# Designing a minibinder against tubulin-specific chaperone A

Our target was tubulin-specific chaperone A from Heterotrichida, a member of a family that assists tubulin folding. The site was a helical surface where hydrophobic side chains lay among positively charged arginines and lysines.

Here is the target sequence, possibly one domain of the protein: MDIIYKMEADNKRQLKIKSGVVKRITREHDSYQKEIQKDKDRIEKLRDNNGGEHAIRKQEEVLQETIQMIPNTKKRLQDALEDLCNFMKENDTDQEMISSEEWAESNRIVEQAREVFF

And here is the starting minibinder, 69 residues long: SPMTYDELAALIDAHLALDPSDPMYPPYYEAVDAAVAEMEGRDPLGGERAREILERGRAEVEERRRARQ

The predicted pose of the binder on its target:
């Protein structure tokens, strides 16, 4: 492998890994949000059907455990997003990088991840 | 600094997305093996989880390859 091609492949590999981290944490956050909604719906059903106070309280504890995952997940996402964006900024004059499919995908991932914070 | 679980999981995803005939498949294969082994030494539960995902993913890649023959 030519040294020049090896260096360029390393940058694309880094881009792929960094964007992959952002993508995975975004999916994890979305999963917790869906679980939170499911837990809220389950609590509503228990109340509507005169579920016992113990069952409702237990389900509320489960909901709170899931909600407590959100701050850590957002912190991890913020850090990963900053790392990805800094890396992309460092490489935004490299024609092979910016014309790549990896770059286009990374931009889509950044857009989706930023929505977590607005 | 050591690789985080998130970074390792992303590396595994990148490896498994490659066609086995891709010239980059062997270097990714070796990088993933080394990274999983390192994590197993440092964080046995995280390493075990990563190895399960890796082995399942590799089996799925091989199954699809055989189905195309």
């Amino acid at each position: 492998m030519d040294i020049i091609y090896k260096m360029e492949a390393d940058n694309k590999r880094q881009l792929k890994i960094k964007s992959g981290v952002v993508k995975r944490i975004t999916r994890e956050h979305d999963s917790y949000q869906k679980e939170i909604q499911k837990d809220k719906d389950r609590i509503e059903k228990l109340r509507d059907n005169n579920g016992g106070e113990h069952a409702i309280r237990k389900q509320e504890e489960v909901l709170q455990e899931t909600i407590q995952m959100i701050p850590n997940t957002k912190k991890r996402l913020q850090d990963a997003l900053e790392d990805l964006c800094n890396f992309m900024k460092e490489n935004d004059t490299d024609q092979e990088m910016i014309s790549s499919e990896e770059w286009a995908e990374s931009n889509r991932i950044v857009e989706q991840a930023r929505e977590v914070f607005f | 600094s050591p690789m985080t679980y998130d970074e390792l999981a992303a590396l595994i995803d990148a490896h498994l997305a490659l066609d086995p005939s891709d010239p980059m498949y062997p270097p990714y294969y070796e990088a993933v093996d080394a990274a999983v082994a390192e994590m197993e030494g440092r964080d046995p539960l995280g390493g075990e989880r990563a190895r399960e995902i890796l082995e399942r993913g590799r089996a799925e890649v091989e199954e699809r390859r055989r189905a195309r023959q």

Every structure and every effect on binding described here was computed, not measured. A script chose the mutations, all in the binder, and made each variant from the best design so far, which we will call the parent.

## The first helix and its neighbors

We began with Glu7Thr + Ala9Val + Ala31Ile. In the binder's first helix, Glu7 rested against target Val21 and Ala9 against target Arg24; in its second, Ala31 grazed target Arg13. Predicted affinity was lower. The pose shifted, with Val9 still on target Arg24 and Ile31 reaching target Ile3 and Lys6, but Thr7 only brushing target Ile17 and Val21. The new packing may not have repaid the looser fit at position 7.

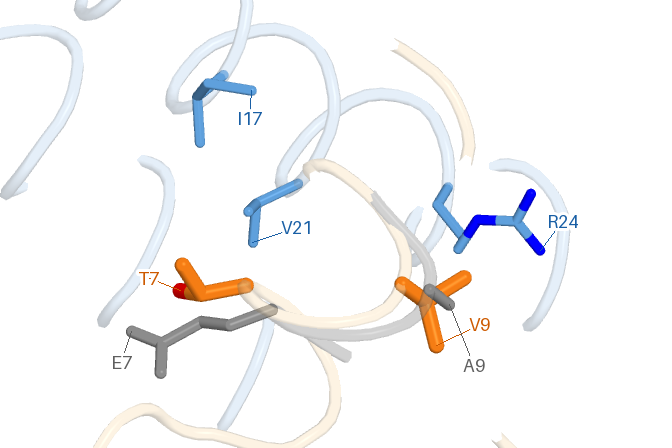
Glu7Thr and Ala9Val, with old side chains in gray, new ones in orange, and target Ile17, Val21 and Arg24 in blue. In every panel, a dashed line is a polar contact in that particular model; the text goes by what most predictions agree on, which may be fewer bonds.

Next came Asp6Ile + Asp13Glu + Tyr28Phe. Asp6 lay against target Val21 and Ile25, near the like charge of target Glu28, and formed a salt bridge with target Arg76. Asp13 paired with target Arg24, and Tyr28 leaned on target Arg13. The calculation strongly disfavored this variant and found no reliable pose. Isoleucine cannot form a salt bridge, which offered one possible explanation.

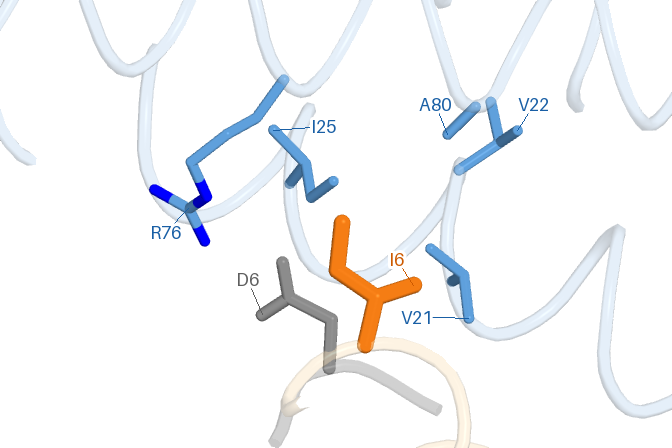
Asp6Ile overlaid on the parent's pose, near target Val21, Ile25 and Arg76.

Glu7Gly + Asp13Leu + Tyr28Phe changed the residues touching target Val21, Arg24 and Arg13, respectively. Predicted binding was greatly reduced, and the binder could not be placed with confidence. Glycine tends to loosen a helix, and leucine offers arginine no opposite charge, so either could have contributed.

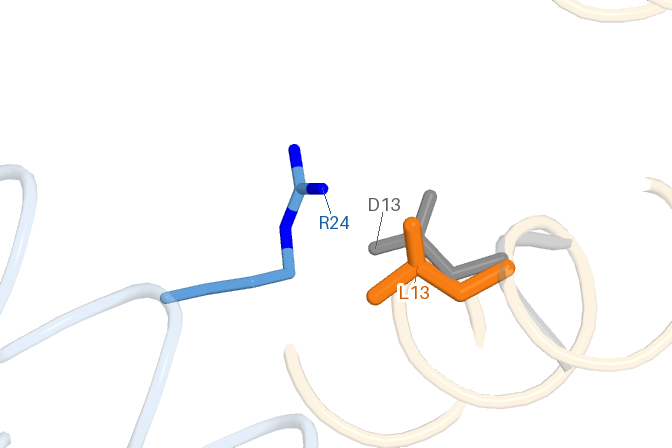
Asp13Leu overlaid on the parent's pose, beside target Arg24.

In Ala9Asp + Leu11Phe + Ala14Pro, the original residues met target Arg24, Ile17 and Lys16, in that order. The variant was predicted to bind far more weakly. There was no dependable pose to inspect, but proline was a natural suspect because it interrupts a helix's backbone hydrogen bonds.

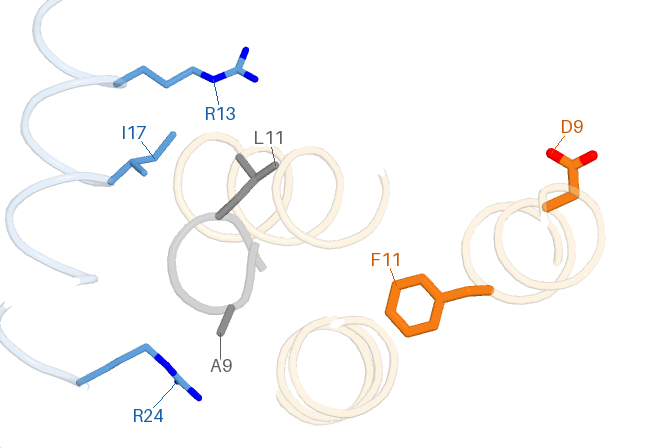
Ala9Asp and Leu11Phe in the parent's pose, with target Arg13, Ile17 and Arg24.

Then came Ala10Lys + Tyr28Ala. Ala10 nestled among target Ile17, Gly20 and Val21, while Tyr28 covered target Arg13. Predicted affinity was much lower, with no convincing placement. A glycine leaves a shallow hollow on a helix, and this one probably had room for a methyl group but not a lysine. Losing the tyrosine ring may have added to the cost.

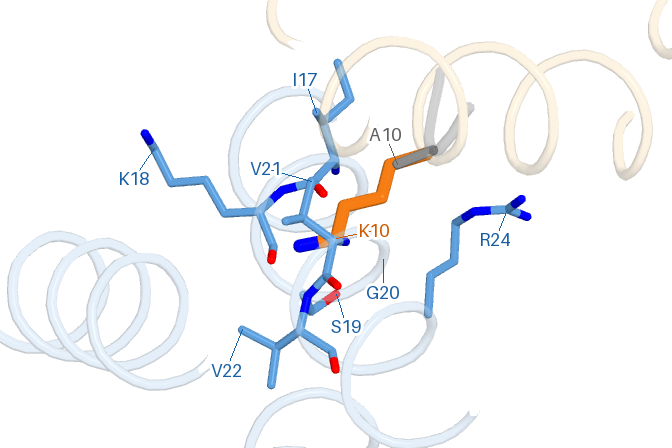
Ala10Lys in the parent's pose, facing target Ile17, Gly20 and Val21.

Leu11Ile + Ala31Asp altered the leucine lying on target Ile17 and the alanine skimming target Arg13. It was heavily disfavored, and its pose was uncertain. Isoleucine branches closer to the backbone than leucine, and aspartate is costly to bury, though no contacts were available to support either explanation.

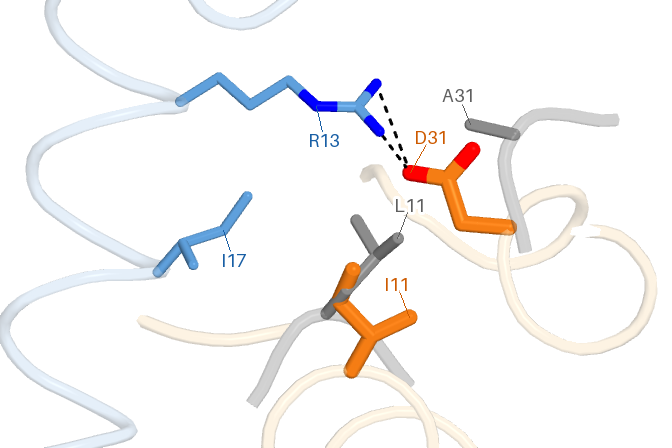
Leu11Ile and Ala31Asp with target Arg13 and Ile17.

Asp6Gln + Glu7Phe replaced neighboring acids that both touched target Val21, with Asp6 also bridging to target Arg76. Predicted binding was sharply reduced, and no clear pose emerged. Removing negative charge plausibly weakened the attraction to this basic surface.

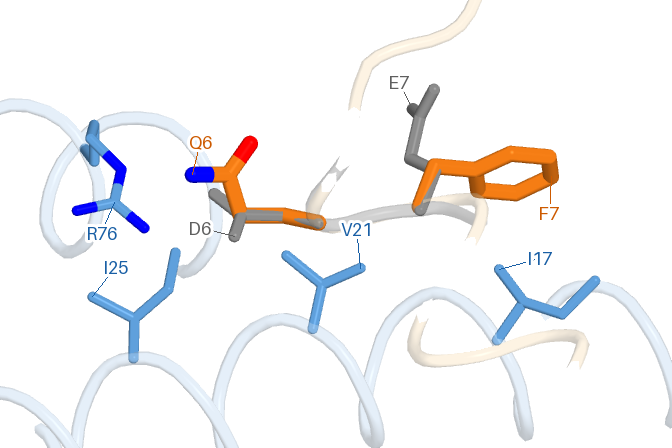
Asp6Gln and Glu7Phe in the parent's pose, near target Ile17, Val21, Ile25 and Arg76.

Asp6Glu + Asp13Glu + Ala31Leu lengthened the acids paired with target Arg76 and Arg24, and enlarged the alanine near target Arg13. Predicted affinity was far lower, again without a trustworthy pose. Since the charges were preserved, charge alone seemed insufficient: the reach of the acids may have mattered, or the bulk of the leucine.

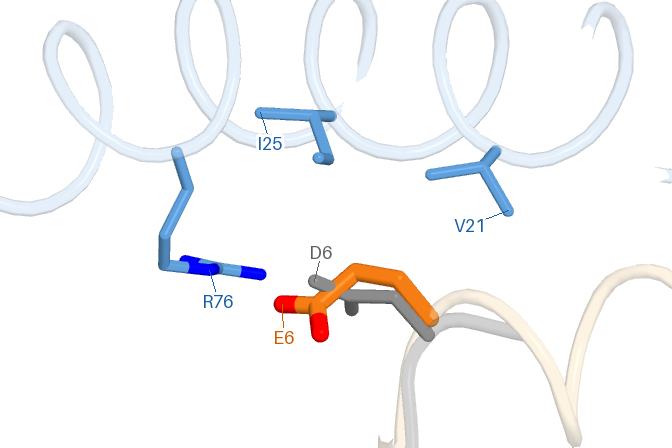
Asp6Glu in the parent's pose, with target Val21, Ile25 and Arg76.

## Both helices, around target Arg13 and Val21

With the starting design still the parent, Tyr5Leu + Pro27Tyr changed residues that had no consistent contact with the target. Predicted binding was improved. Tyr27 lay against target Ala9 and Arg13 and hydrogen-bonded to target Asp10 and Arg13, while binder Leu11 also reached that arginine. Leu5 stayed out of contact, so the tyrosine, offering both a ring and a hydroxyl, was the likelier contributor, although it was not tested alone. Both mutations were carried forward in the new parent.

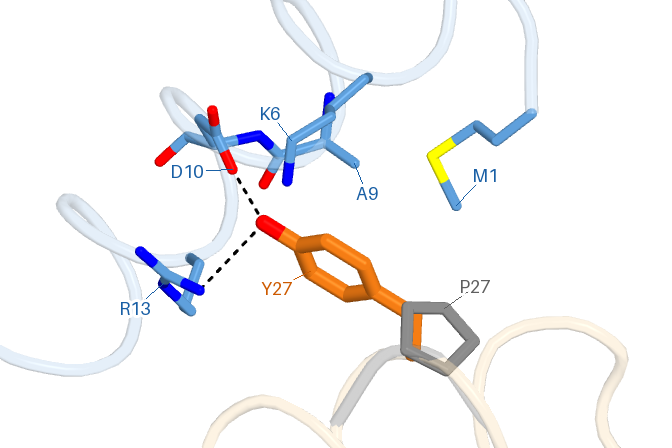
Pro27Tyr near target Ala9, Asp10 and Arg13, with the old binder overlaid on the new pose.

Glu7Leu + Ala10Gln + Tyr27Phe followed. Glu7 now touched target Ile17 and Val21, close to target Asp83; Ala10 sat over target Gly20; and Tyr27 made the hydrogen bonds we just met. The variant was predicted to bind much more weakly and had no reliable pose. Glutamine may have crowded the hollow, as suspected for lysine, and phenylalanine lacked the hydroxyl.

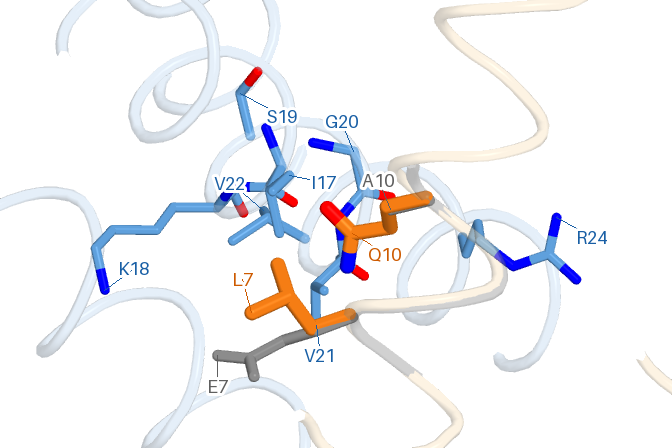
Ala10Gln and Glu7Leu in the parent's pose, facing target Ile17, Gly20 and Val21.

Asp6Glu + Ala9Gly + Tyr27Val changed the partners of target Arg76, Arg24 and Arg13. The calculation strongly disfavored it. The binder adopted a different pose, in which Glu6 and Gly9 had no lasting contacts and Val27 merely grazed the target around Val21, Ile25 and Arg76. Disturbing both helices at once probably left too little to hold the earlier arrangement.

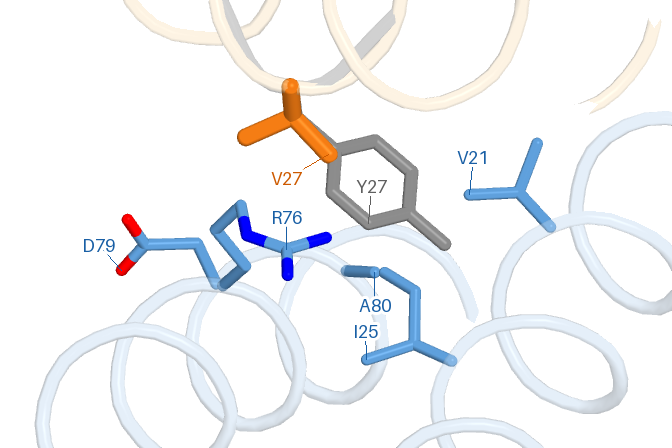
Tyr27Val near target Val21, Ile25 and Arg76, with the old binder overlaid on the new pose.

In Leu11Gln + Tyr28Trp, both original residues rested on target Arg13, and the leucine also on target Ile17. Predicted affinity was much lower, and the placement was unresolved. A polar glutamine likely suited that isoleucine poorly, while tryptophan may have been too large.

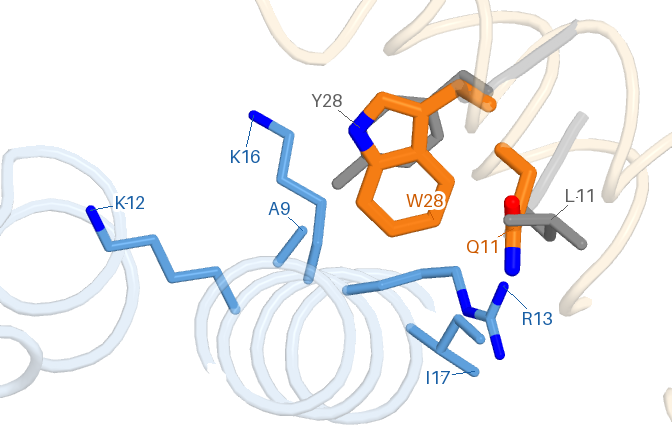
Tyr28Trp and Leu11Gln in the parent's pose, with target Arg13, Lys16 and Ile17.

Leu11Lys + Met24Tyr changed the same leucine and a methionine that lightly touched target Tyr5 and Ala9. Predicted binding was greatly reduced, with no credible pose. Lysine would have brought a positive charge beside target Arg13, a plausible penalty where a hydrophobic side chain had been.

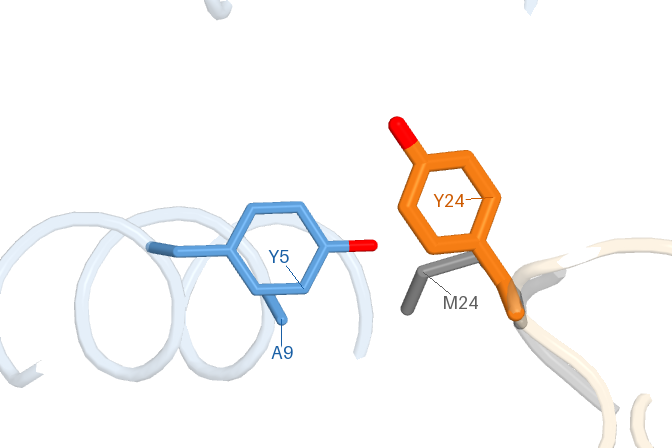
Met24Tyr in the parent's pose, beside target Tyr5 and Ala9.

Glu7Asn + Asp13Gln + Met24Val replaced that methionine, the glutamate on target Ile17 and Val21, and the aspartate paired with target Arg24. It was strongly disfavored. The binder settled elsewhere, with Asn7 on target Pro71, Val24 on target Lys40, and Gln13 without a regular partner. Losing the salt bridge may have helped release the first helix.

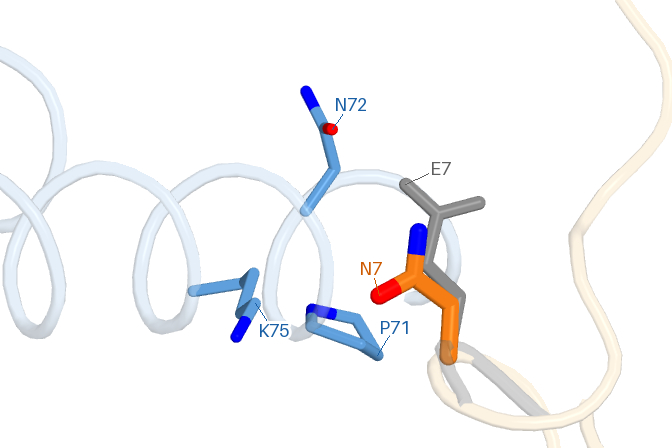
Glu7Asn near target Pro71, Asn72 and Lys75, with the old binder overlaid on the new pose.

His15Glu + Met24Glu + Tyr29Phe again changed the methionine skimming target Tyr5 and Ala9, along with residues that made no persistent contact. This variant was predicted to bind far more tightly and became the parent, with all three mutations retained.

Glu24 formed a salt bridge with target Arg13, and the pose shifted. Binder Asp6, Asp13 and Tyr28 gained packing against target Ile25, Arg24 and Met7, respectively, while binder Ala10, Leu11 and Tyr27 gave up packing against target Ile17, Arg13 and Ala9. The new charge pair was an attractive explanation, but Glu15 and Phe29, though still out of contact, could have helped through overall charge or the fold.

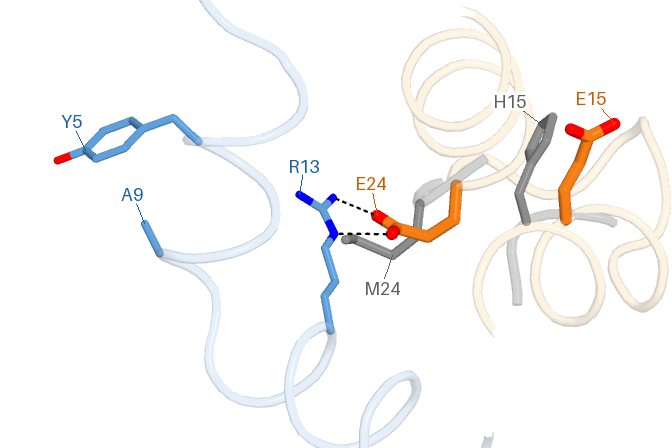
Met24Glu and His15Glu with target Tyr5, Ala9 and Arg13.

## The second helix and the target's amino-terminal end

Glu7Gln + Tyr28Ser + Ala34Arg changed residues resting on target Val21, Met7 and Ile4. Predicted affinity was far lower. Gln7 kept its contact, but Ser28 and Arg34 lost theirs. As the pose shifted, binder Glu15 replaced Glu24 as the partner of target Arg13, and binder Asp6 and Asp13 lost some packing. Serine and arginine were probably poor matches for the hydrophobic patch.

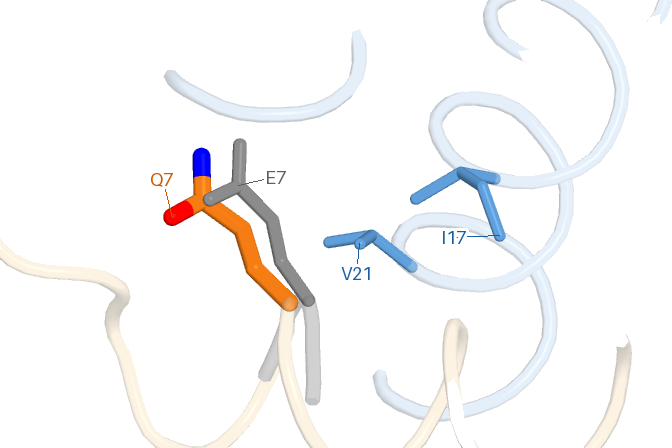
Glu7Gln with target Ile17 and Val21.

Tyr27Asn + Tyr28Leu replaced adjacent rings. In this parent, Tyr27 lay among target Ile3, Lys6, Met7 and Arg13 and hydrogen-bonded to the backbone of that methionine, a residue Tyr28 also touched. Predicted binding was severely reduced. Asn27 had no stable contact, Leu28 only brushed target Arg13, and binder Glu30 came away from target Ile3. The smaller side chains apparently could not fill the space the rings had occupied.

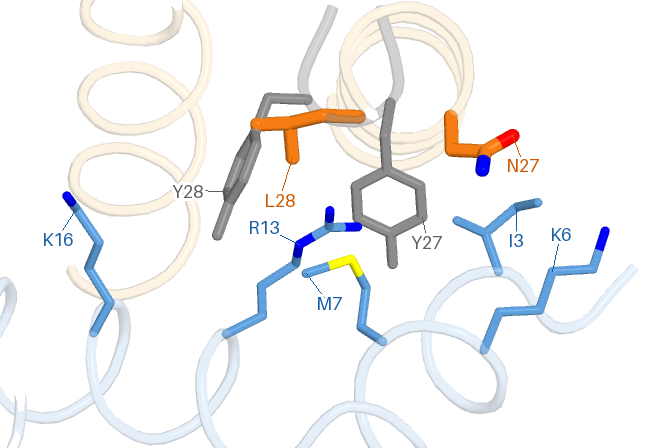
Tyr27Asn and Tyr28Leu with target Ile3, Lys6, Met7 and Arg13.

Leu18Met + Glu24Lys changed a loop residue grazing target Lys16 and the glutamate bridging to target Arg13. The variant was predicted to bind much more weakly. Met18 lost contact, Lys24 paired with target Glu102 in a shifted pose, and binder Tyr27 no longer lay against target Arg13. The charge reversal likely displaced the binder, and the substitute salt bridge did not appear to compensate.

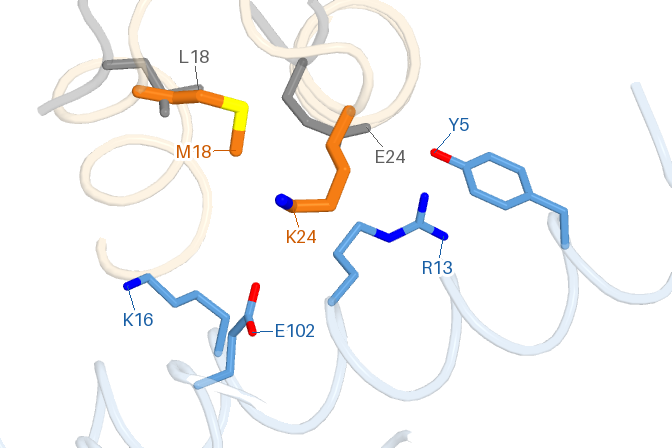
Glu24Lys and Leu18Met with target Arg13, Lys16 and Glu102.

## The whole interface

The best design was Tyr5Leu + His15Glu + Met24Glu + Pro27Tyr + Tyr29Phe. Its predicted affinity was far higher than that of the starting design, and its interface was modelled with confidence.

Here is its sequence: SPMTLDELAALIDAELALDPSDPEYPYYFEAVDAAVAEMEGRDPLGGERAREILERGRAEVEERRRARQ

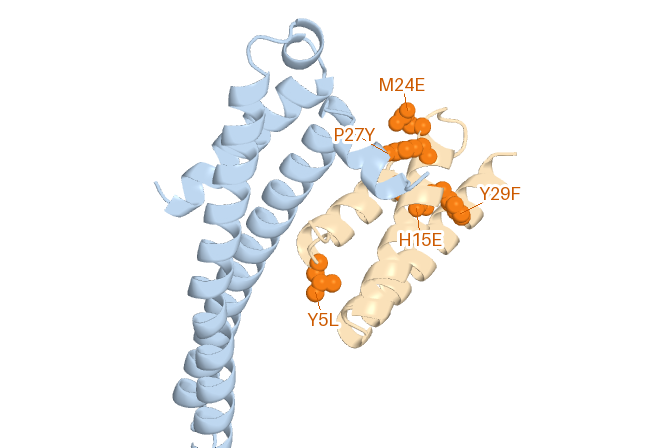
The final complex, with the target in pale blue, the binder in pale orange, and side chains that differ from the start as orange spheres.

So what did this target want? Mutations always came in groups, so the lessons for single positions remain inferences. The predictions favored acids facing the target's arginines: binder Asp6 with target Arg76, Asp13 with target Arg24, and Glu24 with target Arg13. Along the first helix, they favored a small Ala10 over target Gly20 and Val21 and a hydrophobic Leu11 against target Met7 and Ile17, flanked by binder Glu7, Ala9 and Ala14. On the second helix, they favored tyrosines at 27 and 28 around target Met7, with binder Glu30, Ala31 and Ala34 covering target Ile3 and Ile4.

The changes to avoid, by these predictions, were neutralizing or lengthening the binder's Asp6 and Asp13, reversing the charge at 24, enlarging position 10, making position 11 polar, shrinking the tyrosines at 27 and 28, and putting glycine or proline into the first helix.